# Designing a minibinder for a TetR family regulator

The target is a TetR family transcriptional regulator C-terminal domain-containing protein from Paraburkholderia.

Target sequence: MEVVSDYLQRFKVALDQITNRHKDAPSRLRAYAELFSLGSKDEMFPLCTALAAELGALPERMRTQTVQFFNIHLAWLEKILDIGSDKNELELTSTPEEAAITLLSALEGGAVVGWALSKPEIVPIGFHAIVKLWSQAE

Starting binder: SPPPSEKQIRQIRFAKHLLDFDESVYDKYRSGKMSKERAQFLTNFGAVFLGALLPDDMLEQLKDVDPDDPEANLEKLIRISRDYIRRLQ

Predicted starting complex, target first:
């Protein structure tokens, strides 16, 4: 039994639950960002930094699992953005794929800045600002 | 036993960050400072990366006690992380 695959599958289930619990793309995106906000500010950044710094010494499976983790999240974000754009809930300034990378990058960058400044509320700020900008398109 | 290689030192360092992560989530959940949904999400995150770190002979230990019980699962992840670190010392 591949135990790690089971844990990765649970991310897909959690993301599907966000999709089903919210009515539109802006709400789904905000709920996604909240999983990473305030209550876990110190936990995520040290682990992400350690992963980047130590990746060359870590087992090859680590790279594979990291790729799968990011692919699951990026695929979900891209789908939400594509559907949201098609329904005129969002006006994107790039392709859904590029927009997904932009949002995830903003969340990761917010984690870095939030940790450095000891201001956990910064973690989701960029993400939310971008979603707000795209949501205010007429 | 021989001293750890440079590679093993870096693996220990990463494992200690995983341990700190899991301990923080555990403490926050137990003290009521974190919702169950969030604790479950972060437990899955910790388990994925611990599973990627562990040698094959330790992977079976990652099986959940109860997937709806983040407290018990975090206790398990913490124990496994500590055992792994000791093994590499």

Every structure and binding outcome described here is computed, and none has been measured.

## The first helix and the end of the second

What does Phe14→Gly + Pro67→Arg do to the starting binder?

It brings a large predicted loss. Binder Phe14, in the first helix, nestles among target Leu47, Ala50, Leu51, Glu54, Leu58 and Met62, whereas glycine only grazes Leu51. In a binder loop, Arg67 pairs with target Asp6 but sits near the like-charged target Arg10. The emptied hydrophobic patch is the likelier cause, and the starting binder remains the working design.

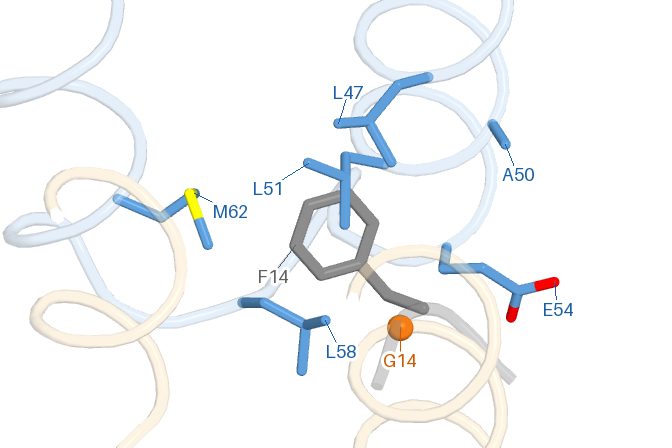
Phe14→Gly near target Leu47, Leu51, Leu58 and Met62, with the old side chain gray, the new one orange and target residues blue. In every panel, a dashed line is a polar contact in that particular model; the discussion ignores those that don't recur across predictions.

How does Ala52→Gly + Pro67→Ile fare?

This mutant is predicted to be tolerated, with no advantage, and is not kept. Without its methyl group, second-helix position 52 only brushes target Arg61, Met62 and Gln65. Ile67 leans on target Arg10 more than proline does, so the changes may offset each other.

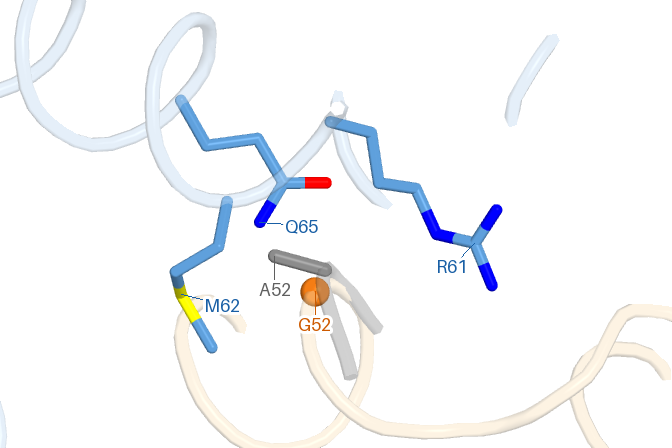
Ala52→Gly beside target Arg61, Met62 and Gln65.

What follows from Phe14→Val + Phe21→Val + Lys63→Trp?

Predicted binding is about the same, so the working design stands. Val14 retains only target Leu58, and Val21, further along the helix, keeps target Glu43 but loses Leu47. Trp63 spreads over target Glu2, Val3 and Asp6, which lysine scarcely reaches, and may compensate. A ring at position 14 is evidently not essential here.

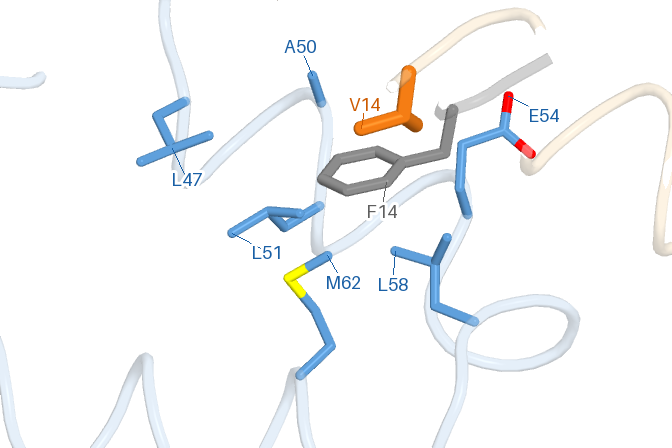
Phe14→Val among target Leu47, Leu51, Leu58 and Met62.

Does Lys33→Glu + Ala52→Gly make a difference?

No real change is predicted, and neither substitution is retained. Binder loop position 33 has no lasting target contact with either charge. Gly52 again loosens its hold on target Arg61, Met62 and Gln65, this time without a new contact to compensate, suggesting that the alanine methyl contributes little.

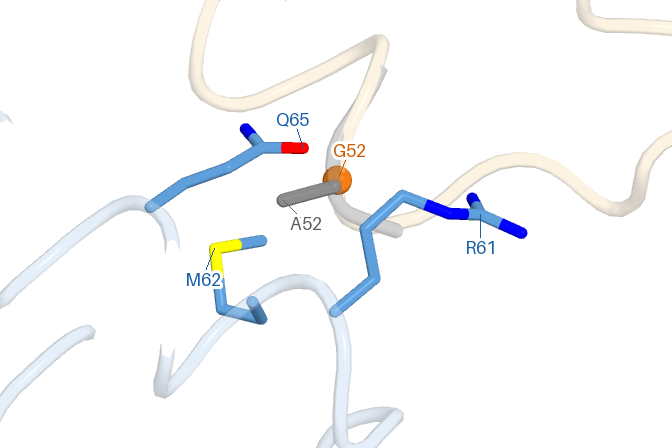
Ala52→Gly with target Arg61, Met62 and Gln65.

What is the effect of Arg13→Tyr + Leu53→Phe?

The pair is predicted to be damaging and is dropped. Binder Arg13 forms a salt bridge with target Glu54 that neutral tyrosine cannot replace. Phe53 adds target Pro59 to leucine's contact with Met62, but the first helix loses its hydrogen bonds to the backbone of target Ala53 and Ala57. Either the missing charge or the added bulk could be responsible.

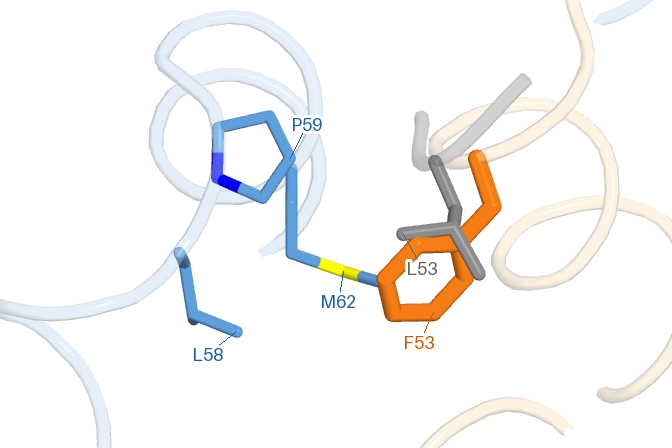
Leu53→Phe near target Leu58, Pro59 and Met62.

How does the binder respond to Phe14→Tyr + Val48→Pro + Leu54→Arg?

The predicted loss is large, and the mutant is discarded. It has no reliably modelled bound position, so its contacts are unknown. Binder Val48 normally rests against target Tyr7 and Leu8, and proline there probably disrupts the second helix. Tyr14 also brings a hydroxyl to a mostly nonpolar patch, while Arg54 replaces a leucine whose backbone bonds to target Arg61, a like charge.

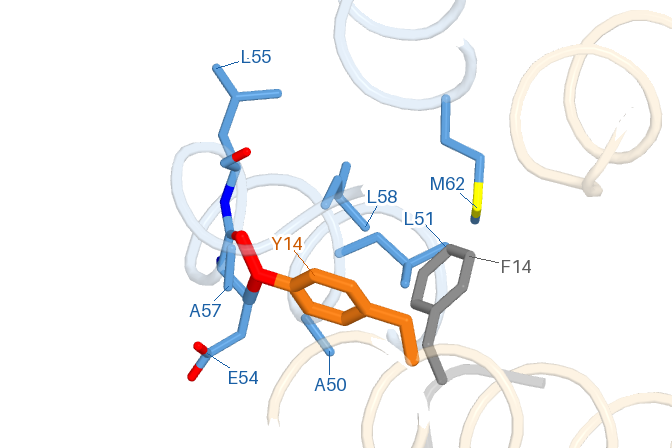
Phe14→Tyr with target Ala50, Leu51, Glu54, Leu58 and Met62.

What comes of Lys7→Val + Asp64→Glu?

Both are predicted to be tolerated together, leaving the working design unchanged. Binder Val7 touches target Ala57 as lysine does. In the loop, Glu64 preserves the salt bridge to target Arg10 and still meets Tyr7, though without aspartate's hydrogen bond. Either acid appears to serve.

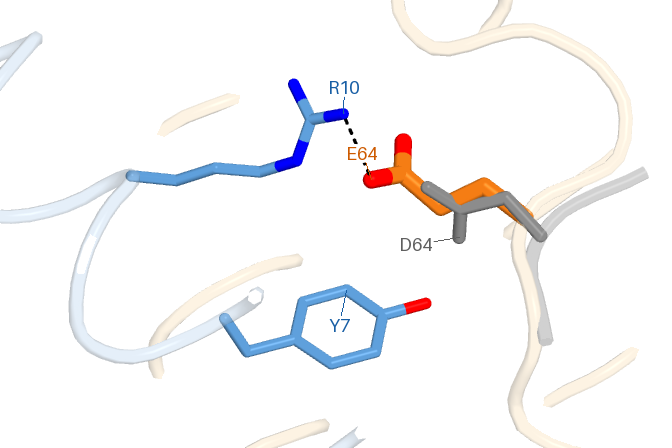
Asp64→Glu beside target Tyr7 and Arg10.

How does Phe14→Met + Arg38→Lys compare?

The prediction is neutral, and the mutant is set aside. Binder Met14 covers less surface than phenylalanine but holds target Leu51 and Leu58, as suits a flexible nonpolar chain. In the second helix, Lys38 reproduces arginine's hydrogen bonds to the backbone of target Glu34 and Ser37 and also touches Leu35.

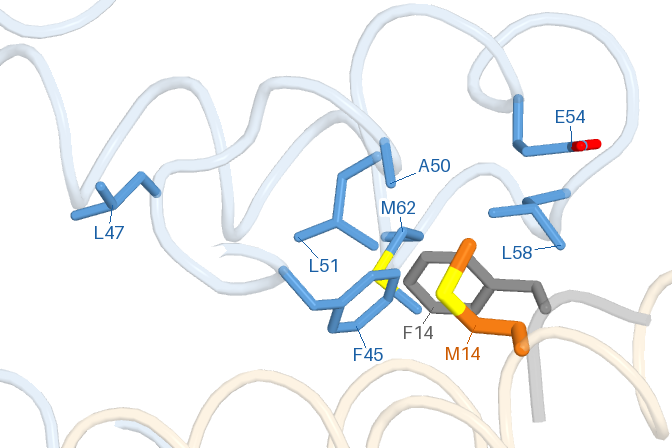
Phe14→Met among target Leu47, Leu51, Leu58 and Met62.

## The second helix and its neighbors

What happens with Phe41→Tyr + Asn44→Asp?

The result is a predicted gain, and this mutant becomes the working design. Binder Tyr41 keeps phenylalanine's seat among target Phe11, Leu35, Phe36 and His73 while adding a hydrogen bond to that histidine. Asp44 retains asparagine's contacts with target Tyr7, Arg10 and Phe11 and forms a salt bridge with the arginine, which binder Asp64 gives up. Both add polar pairing without sacrificing their own packing, so either may explain the gain.

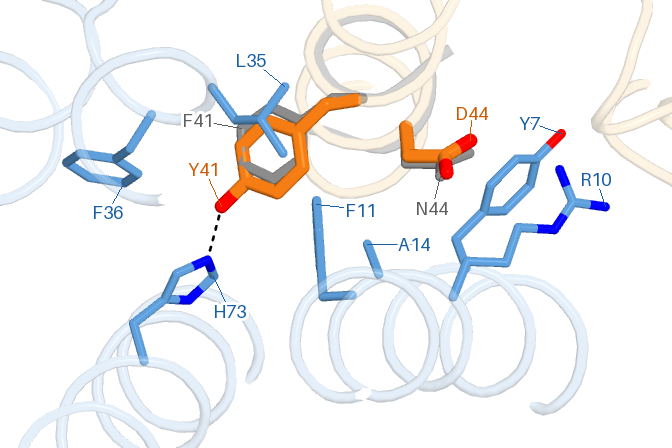
Phe41→Tyr + Asn44→Asp with target Tyr7, Arg10, Phe11, Leu35, Phe36 and His73.

And what about Phe21→His + Asn73→His?

This pair is predicted to be advantageous and is carried forward. Binder His21 stays against target Met44 and Leu47, losing the Leu38 contact that phenylalanine makes in the working design. In the binder's fourth helix, Asn73 has no consistent partner, but histidine lies against target Tyr7 and hydrogen-bonds to it. That new attachment is a plausible, though unisolated, source of the improvement.

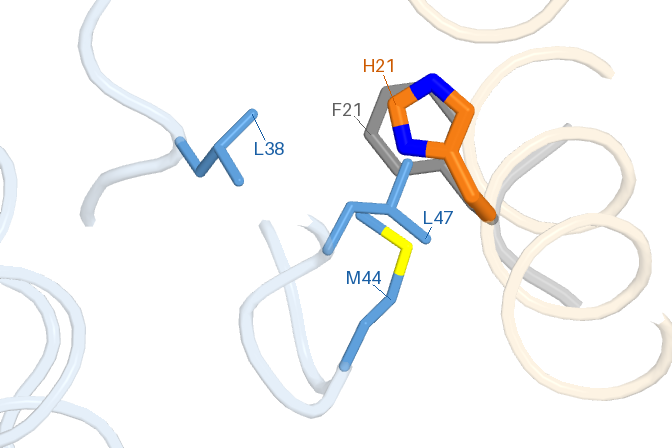
Phe21→His near target Leu38, Met44 and Leu47.

Where does Val25→Ile + Leu42→Met + Gly51→Ala lead?

It leads to a predicted gain, and all three substitutions join the working design. Binder Met42 settles against target Leu38, which leucine only skims. Ala51 remains in light contact near target Val4 and Arg61, and may steady the second helix because alanine favors helices more than glycine does. Position 25 engages the target neither before nor after, so contacts reveal no role for it.

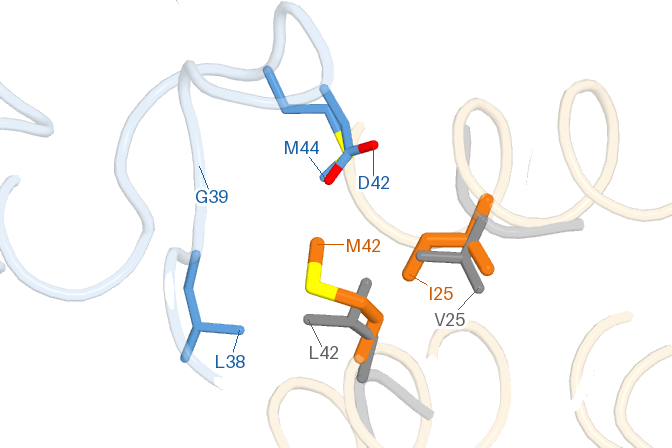
Leu42→Met + Val25→Ile with target Leu38, Gly39, Asp42 and Met44.

What is the outcome of Met42→Leu + Phe49→Leu + His73→Asn?

It is predicted to be severely damaging and is not adopted. Binder Leu42 still meets target Leu38. Leu49 keeps target Met62 and picks up Leu47, but loses phenylalanine's reach to Leu51, Thr66 and Phe69. Asn73 gives up both packing and hydrogen bonding with target Tyr7. That lost attachment may matter, although the three effects cannot be separated.

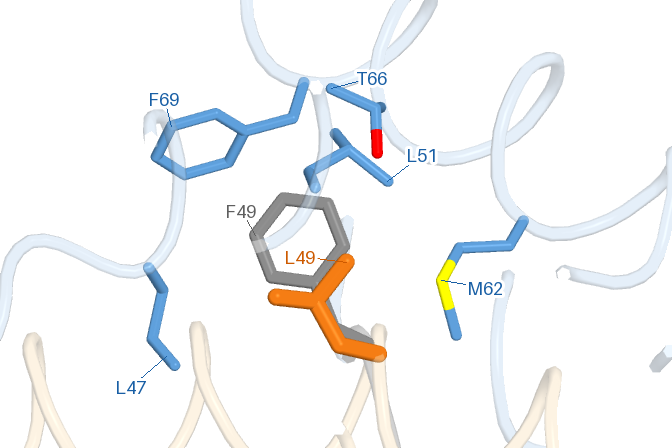
Phe49→Leu near target Leu47, Leu51, Met62, Thr66 and Phe69.

How does Arg38→Ile + Phe45→Leu perform?

A loss is predicted, so the working design stays. Binder Ile38 touches target Leu38 but cannot donate arginine's hydrogen bonds to the backbone of target Glu34, Leu35 and Ser37. Binder Leu45 keeps target Leu47 and Phe69, trading Leu38 and Cys48 for Phe11. Since lysine is tolerated at position 38, a long basic donor seems useful there, though the smaller residue at 45 may share the blame.

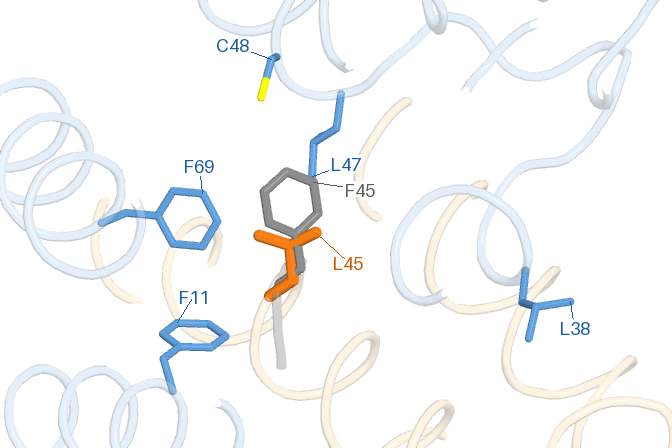
Phe45→Leu among target Phe11, Leu38, Leu47, Cys48 and Phe69.

What does Tyr41→Leu + Pro55→Trp bring?

The mutant suffers a large predicted loss and is rejected. Binder Leu41 still meets target Leu35 and Phe36, exchanging Ala14 for Phe11, but probably fills this site less well than an aromatic ring. Loop residue Trp55, like proline, only brushes target Arg61. It could alter the loop's shape, so position 41 is not the only suspect.

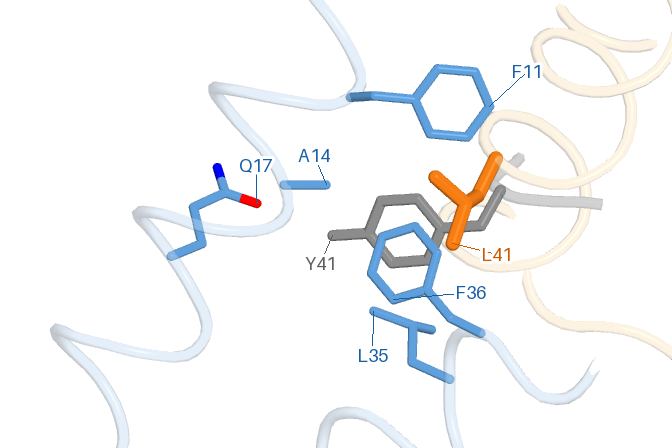
Tyr41→Leu near target Phe11, Ala14, Leu35 and Phe36.

## The first helix and the target's Glu54

What is predicted for Lys7→Gln + Phe14→Tyr + Ala51→Asn?

The combination is predicted to be strongly damaging and is left behind. Binder Gln7 loses target Ala57, while Asn51 moves closer to target Val4 and bonds to Arg61 through its backbone. Tyr14 hydrogen-bonds to target Glu54 and contacts Leu58 and Met62, but leaves Ala50 and Leu51. Binder Arg10 loses its salt bridge to Glu54, suggesting that the first helix is displaced.

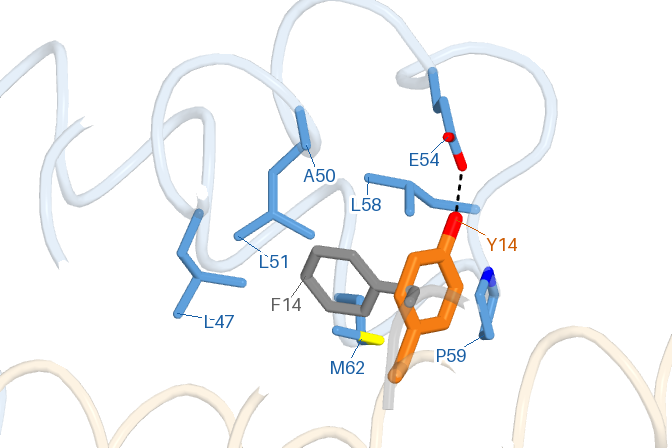
Phe14→Tyr with target Ala50, Leu51, Glu54, Leu58 and Met62.

How does Lys7→Leu + Phe14→Trp + Lys28→Arg turn out?

This too is a large predicted loss, and it is not kept. Binder Trp14 adds target Leu47 and Met62 to phenylalanine's contacts, and Arg28 turns a simple contact with target Asp42 into a salt bridge. However, Leu7 leaves target Ala57, and binder Arg10 again parts from Glu54. The larger ring may push the helix out of place, though the substitution at 7 could contribute.

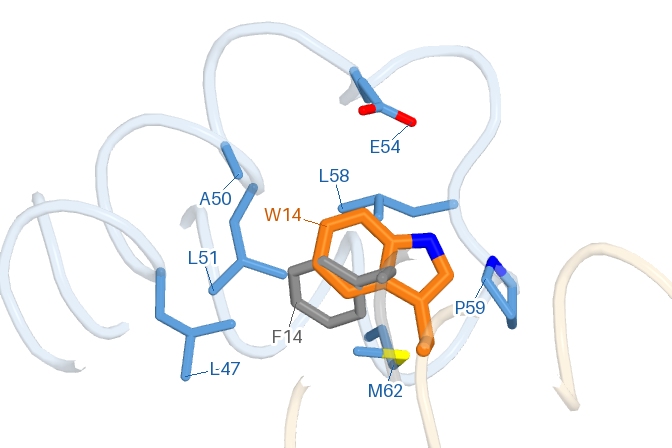
Phe14→Trp among target Leu47, Leu51, Glu54, Leu58 and Met62.

## Around the target's N-terminal helix

What does Leu59→Ala + Pro67→Arg change?

It is predicted to be tolerated, without displacing the working design. Third-helix position 59 only grazes target Val3 either way. Arg67 retains proline's packing and backbone bond with target Arg10 and adds a hydrogen bond to target Tyr7. Its acceptability here points toward Gly14 as the earlier problem, although the surrounding binder now differs.

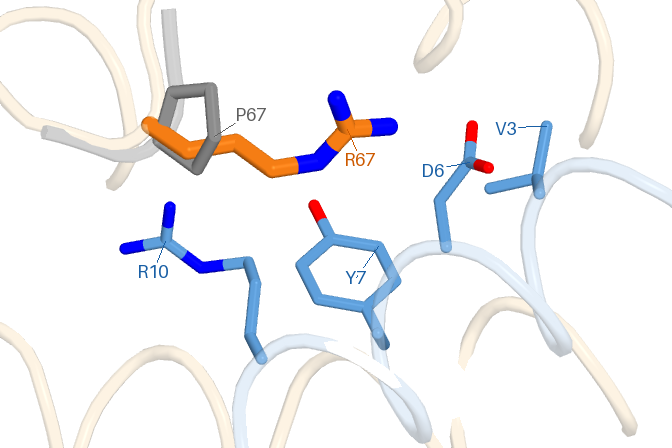
Pro67→Arg near target Val3, Asp6, Tyr7 and Arg10.

What results from Phe49→Leu + Leu62→Phe?

The pair gives a predicted gain and enters the working design. Binder Leu49 contacts only target Leu47, surrendering Leu51, Met62, Thr66 and Phe69. In the third helix, Phe62 extends leucine's contact with target Val3 to Tyr7, and binder Val48 and Ala51 close in on target Val4 and Val3. Tighter nonpolar packing there may explain the gain. Leu49 is thus not inherently harmful, which casts more suspicion on its earlier companions, Leu42 and Asn73.

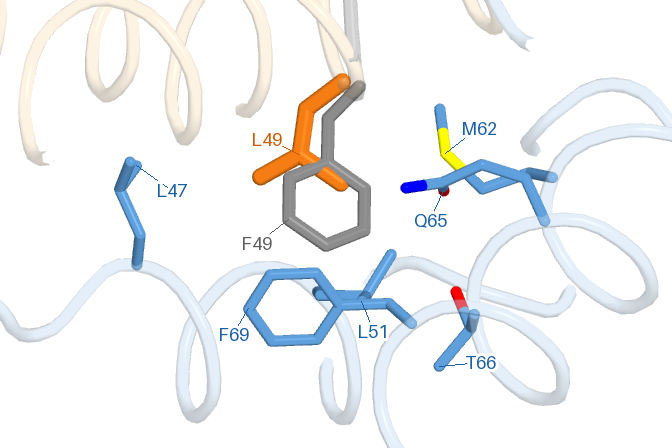
Phe49→Leu with target Leu47, Leu51, Met62, Thr66 and Phe69.

What is the consequence of Arg10→Asn + Ala52→Tyr?

It is predicted to be highly damaging and is not carried forward. Binder Asn10 only skims target Ala57, forfeiting arginine's salt bridge with Glu54 and hydrogen bond to the Ala53 backbone. Tyr52 keeps alanine's partners, reaches target Met1 and Val4, and hydrogen-bonds to Gln65. These additions do not rescue the mutant, perhaps because the first helix loosens or the ring crowds the interface.

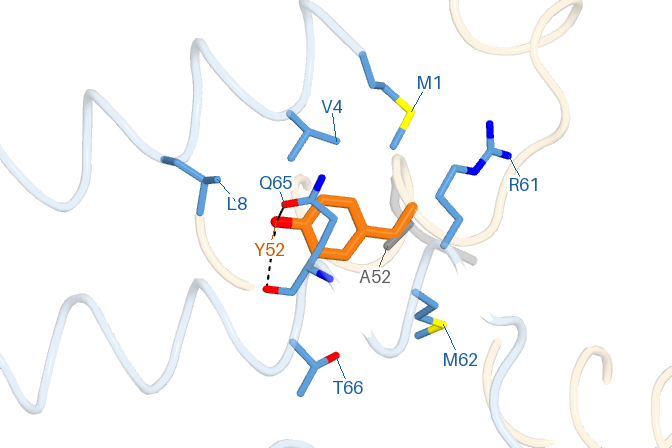
Ala52→Tyr near target Met1, Val4, Arg61, Met62 and Gln65.

## What the target wants from a binder

The best design overall shows a large predicted gain over the start and carries Phe21→His + Val25→Ile + Phe41→Tyr + Leu42→Met + Asn44→Asp + Phe49→Leu + Gly51→Ala + Leu62→Phe + Asn73→His.

Final binder: SPPPSEKQIRQIRFAKHLLDHDESIYDKYRSGKMSKERAQYMTDFGAVLLAALLPDDMLEQFKDVDPDDPEAHLEKLIRISRDYIRRLQ

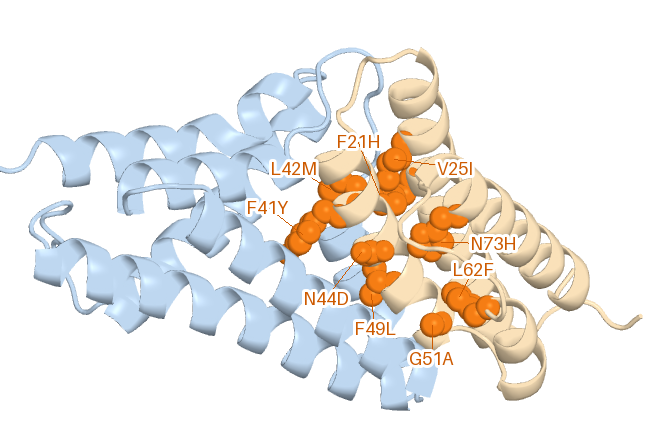
The whole final complex, with the target pale blue, the binder pale orange and side chains that differ from the start as orange spheres.

Because substitutions come in groups, preferences at single positions remain inferences. On the binder's first helix, the predictions favor arginines at 10 and 13 facing target Glu54. Position 14 suits a medium-sized nonpolar residue against target Leu58: phenylalanine is retained, and methionine and valine are tolerated.

On the second helix, they favor a basic hydrogen-bond donor at 38, tyrosine at 41 near target Phe36 and His73, and an acid at 44 opposite target Arg10. Binder Met42, Phe45 and Val48 supply nonpolar packing, with small residues at 51 and 52. Binder Phe62 and His73 complete the interface around target Tyr7.

The predictions argue against glycine, tyrosine or tryptophan at binder position 14, proline at 48, leucine in place of the ring at 41, and removing the positive charge at 10, 13 or 38. Added bulk is a doubtful trade when it comes at the expense of the salt bridges to target Glu54.